User: The target is the flagellar secretion chaperone FliS from Bacillales.

Target sequence: MINSPYQKYQQSSVQTATSSQLVIMLYEGAIRFTKAGIEGIKKRNYEMANNNLKKAQAIIHELIASLNHNYEISKNLVVIYEYMLHLLIQSNVKKDEALANEVLEHLSELREAWKQAAKQSVGQLQTGAGSF

Starting nanobody, numbered sequentially along the chain: QVQLVESGGGLVQAGGSLRLSCAASGSLVGFYRMGWYRQAPGKQRELVAAINVLGIIEYADSVKGRFTLSRDNAKNTVYLQMNSLKPEDTAVYYCNVRRKIDYWGQGTQVTVSS

Reply: All structures and outcomes here are computed, not measured, so real binding may differ.

User: Is the G30R/R33K/I56L candidate likely to gain or lose affinity?

Reply: It is predicted to gain, and becomes the best design so far. In CDR1, Gly30 only grazes the target's Ile80, whereas arginine hydrogen-bonds to Asn76 and rests against Val79 and Ile80. Lys33 makes a backbone hydrogen bond with the target's Glu109. In CDR2, Leu56 keeps isoleucine's contacts with the target's Gln116 and Ala117 and adds Gln120. Any of these could contribute.

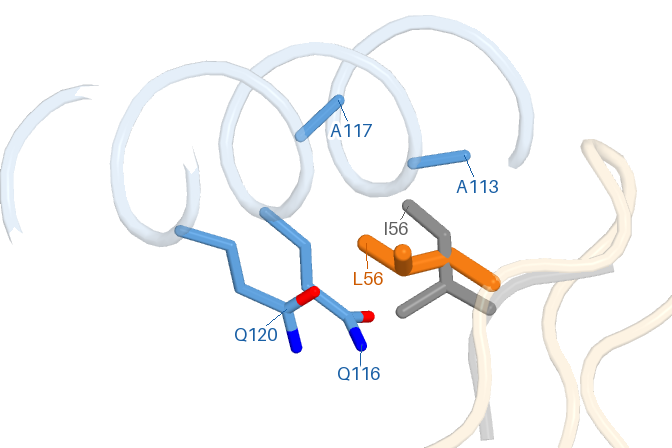
I56L beside target Ala113, Gln116, Ala117 and Gln120, with the old side chain gray, the new one orange and target residues blue. Dashes in these pictures mark polar contacts in a single prediction; only those that persist from model to model count as bonds in the text.

User: Does adding F31W/K33W/L56Y strengthen or weaken the complex?

Reply: It is predicted to weaken it greatly, leaving no reliable binding pose. The binder loses Phe31, which lies against the target's Ile80, Tyr83 and His106, along with Lys33 and Leu56. Larger aromatics may crowd the interface, but no single mutation can be blamed.

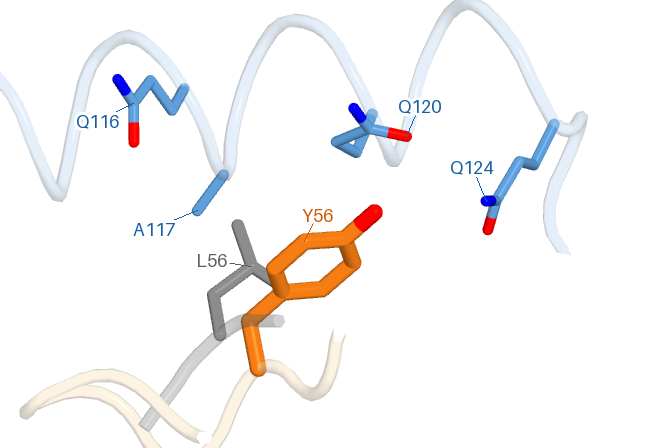
L56Y with target Gln116, Ala117, Gln120 and Gln124.

User: What does L56F alone do to affinity?

Reply: Predicted affinity stays about the same, so leucine remains. Phenylalanine keeps the contact with the target's Ala117 but gives up Gln116 and Gln120. A nonpolar group against that alanine may be what matters most here.

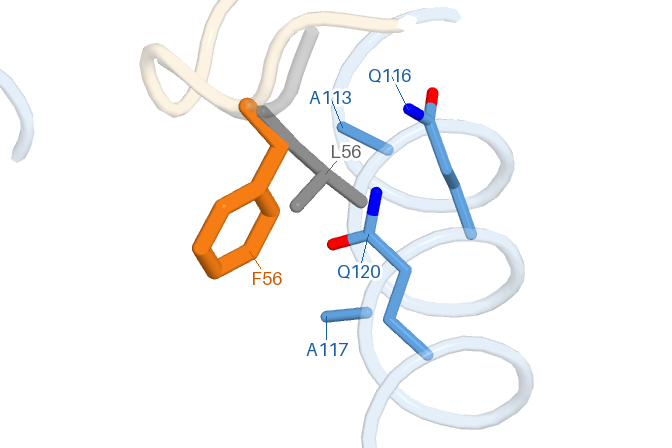
L56F with target Ala113, Gln116, Ala117 and Gln120.

User: In what direction, if any, would L56E move binding?

Reply: Sharply downward, by prediction. Glutamate still meets the target's Ala117, but the binder shifts: its Arg30 leaves the target's Val79 and Ile80, and its Phe31 leaves Tyr83. Since phenylalanine is tolerated, the likely problem is a charge against a nonpolar spot.

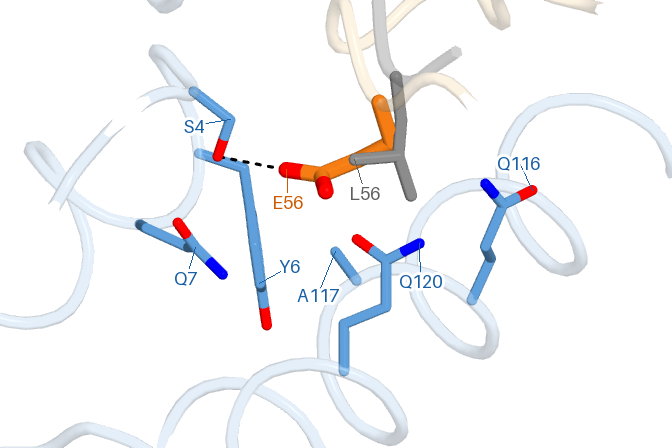
L56E with target residues including Gln116, Ala117 and Gln120.

User: Does the nanobody bind better with Y32Q/L56N/R99K?

Reply: No, it is predicted to bind far worse. Tyr32 hydrogen-bonds to the target's Glu105 and lies against His106 and Glu109, while glutamine merely brushes the latter pair. Asn56 hardly reaches the target's Gln120. In CDR3, Lys99 loses arginine's salt bridge to the target's Glu105 despite keeping the charge. The losses may add up.

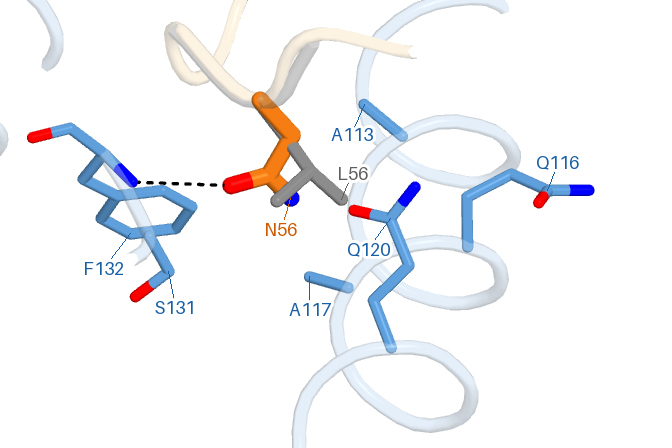
L56N with target residues including Ala113, Gln116, Ala117 and Gln120.

User: Is R30G/L56V likely to gain or lose affinity?

Reply: It is expected to lose a great deal. Val56 touches the same target residues as leucine, but Gly30 gives up the hydrogen bond to the target's Asn76 and most of the packing nearby. The binder shifts, and its Phe31 leaves the target's Tyr83 and His106. This suggests Arg30 anchors CDR1, although valine may share the blame.

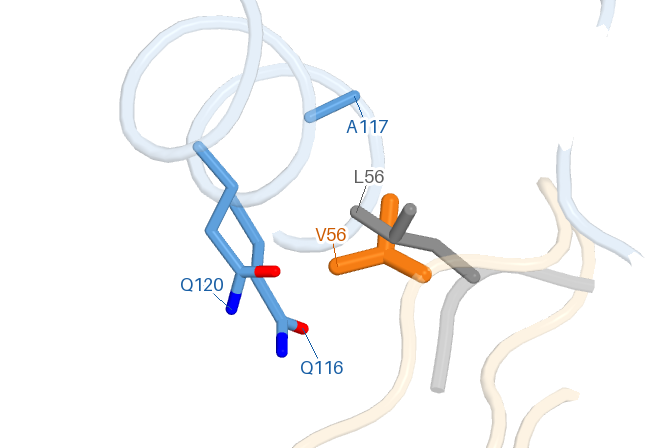
L56V with target Gln116, Ala117 and Gln120.

User: Does F31M/V53Y/L56I strengthen or weaken the complex?

Reply: The predicted complex is much weaker, with no dependable pose. The starting design already has Ile56, so suspicion falls on the other mutations. Methionine removes the ring that meets the target's Ile80, Tyr83 and His106, and tyrosine may be too large where Val53 meets the target's Leu110.

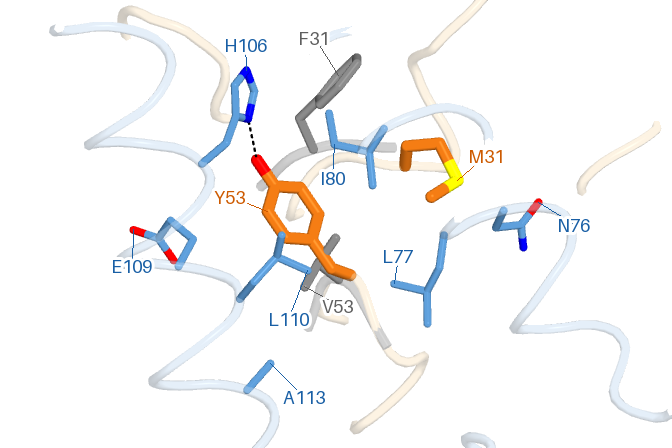
V53Y and F31M with target residues including Ile80, His106, Glu109 and Leu110.

User: What does L56K/I57Y do to affinity?

Reply: It reduces predicted affinity steeply. Lys56 loses the target's Gln116 and Ala117, and Tyr57 finds no lasting contact where isoleucine skims Gln120. The binder's Asn52 also leaves the target's Ala113. This fits position 56 disfavoring charge, though lysine is not tested alone.

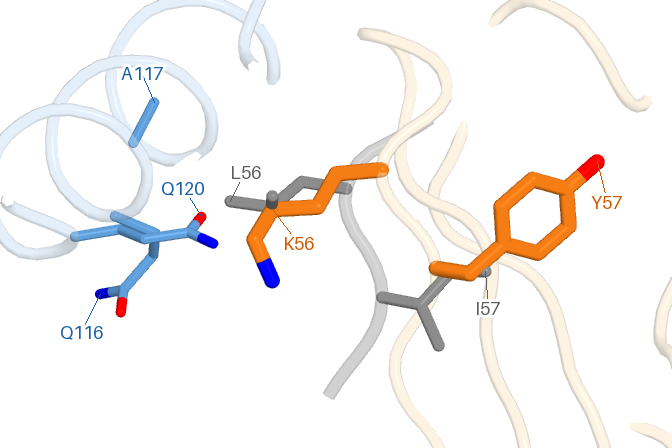
L56K and I57Y with target Gln116, Ala117 and Gln120.

User: Which way, if any, would K100E move binding?

Reply: Predicted binding stays about where it is, and lysine is kept. In this design, CDR3's Lys100 only grazes the target's Glu105, and glutamate makes no consistent contact. Reversing the charge probably costs little because the side chain is so loosely engaged.

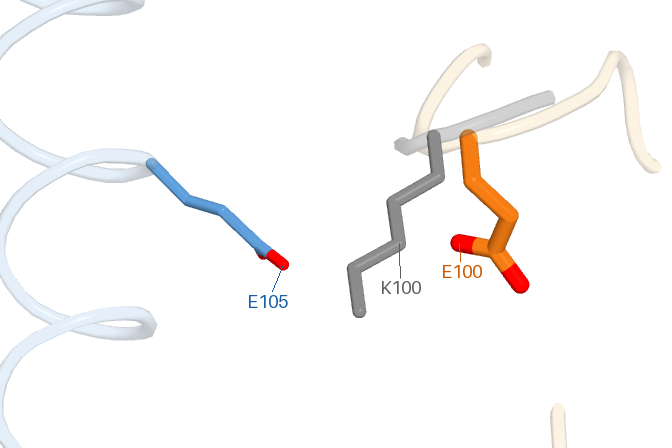
K100E with target Glu105.

User: Does the nanobody bind better with L28I/Y32W?

Reply: Yes, by prediction, making this the best design so far. Trp32 trades tyrosine's hydrogen bond for packing across the target's Glu105, His106 and Glu109. CDR3 engages further too, with salt bridges from Arg99 to the target's Glu102 and from Lys100 to Glu105. Position 28 has no stable contact either way, so the broader ring is the likelier cause, though it is not isolated.

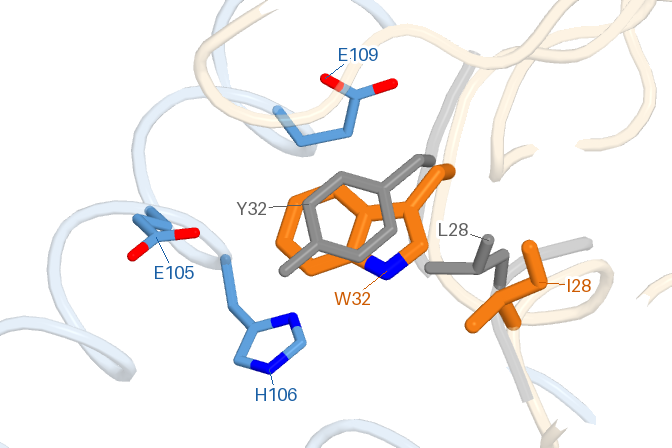
Y32W and L28I with target Glu105, His106 and Glu109.

User: Is I57T, added to that design, likely to gain or lose affinity?

Reply: It is predicted to gain, and is carried forward into the best design so far. Ile57 has no persistent target contact at this stage, while Thr57 makes a backbone hydrogen bond with the target's Gln120. The small polar side chain may help this edge of CDR2 settle into place.

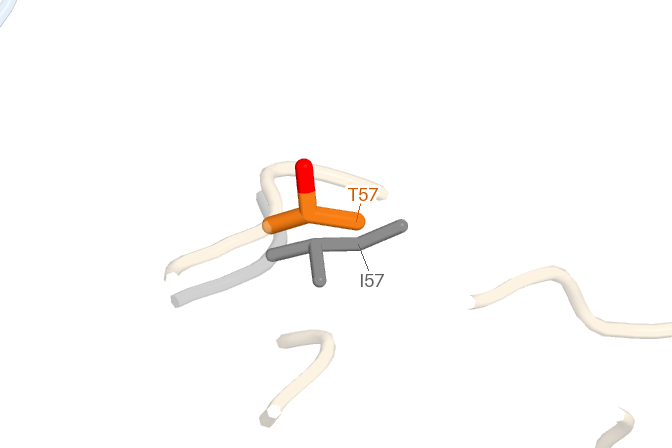
I57T, with no target residue close enough to be drawn.

User: Does W32H/K33N/L54Q strengthen or weaken the complex?

Reply: It weakens the modelled complex severely, and no trustworthy pose emerges. Leu54 sits among the target's Ile73, Leu77, Ala113 and Trp114, a hydrophobic pocket that probably suits glutamine poorly. Histidine also shrinks the ring at position 32, and Lys33, bonded to the target's Glu109, is replaced. Their effects cannot be separated.

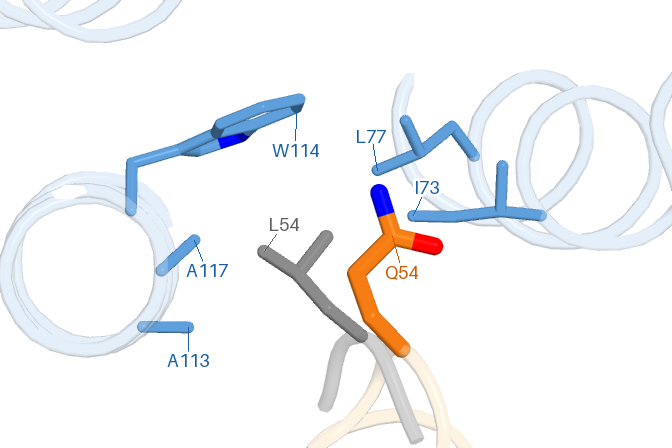
L54Q, laid onto the earlier design's pose, with target Ile73, Leu77, Ala113, Trp114 and Ala117.

User: What does L56Y/Y59F/R98Y do to affinity?

Reply: It lowers predicted affinity. Tyr56 keeps the target's Gln116 and Ala117 and reaches Gln120, while positions 59 and 98 make no lasting contact before or after. However, the pose moves, separating the binder's Arg30, Lys33 and Lys100 from their respective interactions with the target's Ile80, Glu109 and Glu105. New contacts elsewhere apparently fail to compensate.

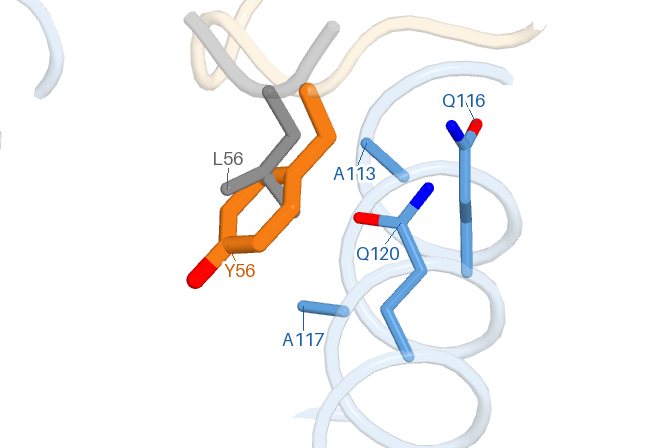
L56Y with target Ala113, Gln116, Ala117 and Gln120.

User: In what direction, if any, would T57N/N96T move binding?

Reply: Downward, in the prediction. Asn57 loses the backbone hydrogen bond with the target's Gln120, only brushing it and Gln116, and the binder's Arg30 slips off the target's Ile80. Position 96 stays out of steady contact. Polarity alone may not suffice at 57, though an indirect effect of N96T is possible.

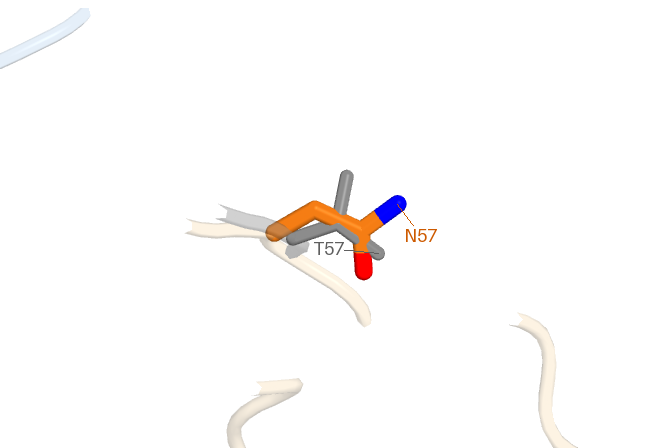
T57N, with no target residue near enough to be drawn.

User: Does the nanobody bind better with W32K/N52I?

Reply: No, predicted binding is far worse, with no credible pose. Lysine might seem suited to the target's Glu105 and Glu109, but it removes tryptophan's broad packing surface. Isoleucine's side chain cannot hydrogen-bond to the target's Gln116 as Asn52 can. Either loss could be responsible.

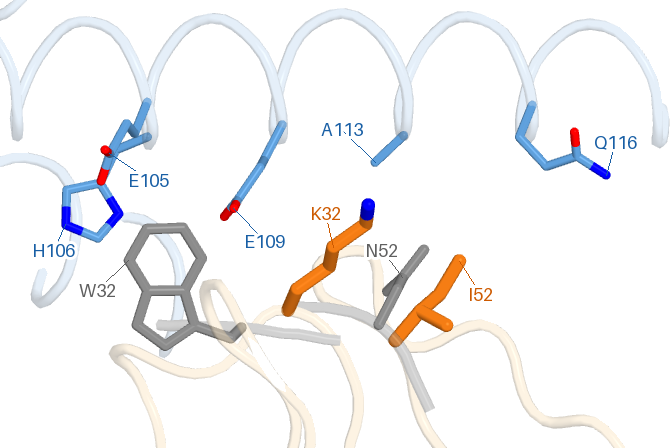
W32K and N52I with target Glu105, His106, Glu109, Ala113 and Gln116.

User: Which design is best overall?

Reply: The one carrying L28I/G30R/Y32W/R33K/I56L/I57T. It is predicted to bind far better than the starting design, with a confidently modelled interface.

Final sequence: QVQLVESGGGLVQAGGSLRLSCAASGSIVRFWKMGWYRQAPGKQRELVAAINVLGLTEYADSVKGRFTLSRDNAKNTVYLQMNSLKPEDTAVYYCNVRRKIDYWGQGTQVTVSS

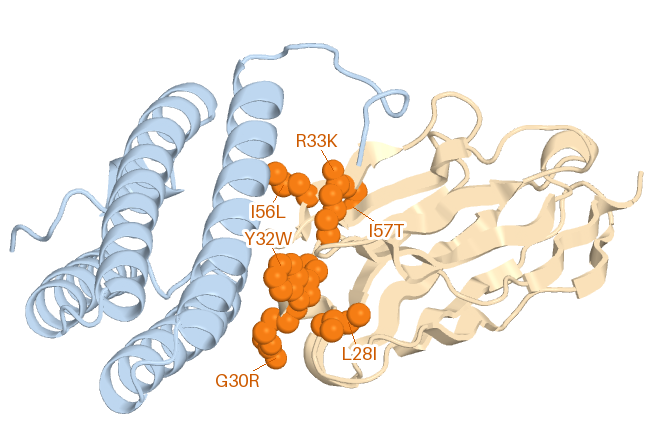
The final complex, with the target pale blue, the binder pale orange and side chains that differ from the start as orange spheres.

User: What does this target want from a binder?

Reply: The predictions favor close packing against its helices, bordered by polar bonds. In CDR1, they favor long Arg30 reaching the target's Asn76, Val79 and Ile80, aromatic Phe31 against Ile80, Tyr83 and His106, broad Trp32 across Glu105, His106 and Glu109, and Lys33 at Glu109.

In CDR2, they favor polar Asn52 at the target's Gln116, compact Val53 at Leu110, hydrophobic Leu54 in the pocket by Trp114, nonpolar leucine or phenylalanine at 56 against Ala117, and threonine at 57 beside Gln120. In CDR3, Arg99 and Lys100 pair with the target's Glu105, though Lys100 appears dispensable in an earlier design.

The clearest thing to avoid is negative charge at binder position 56. Less certainly, since these mutations come in groups, the predictions disfavor glycine at 30, replacing Phe31, smaller polar or charged residues at 32, bulk at 53, a polar residue at 54 and lysine at 56.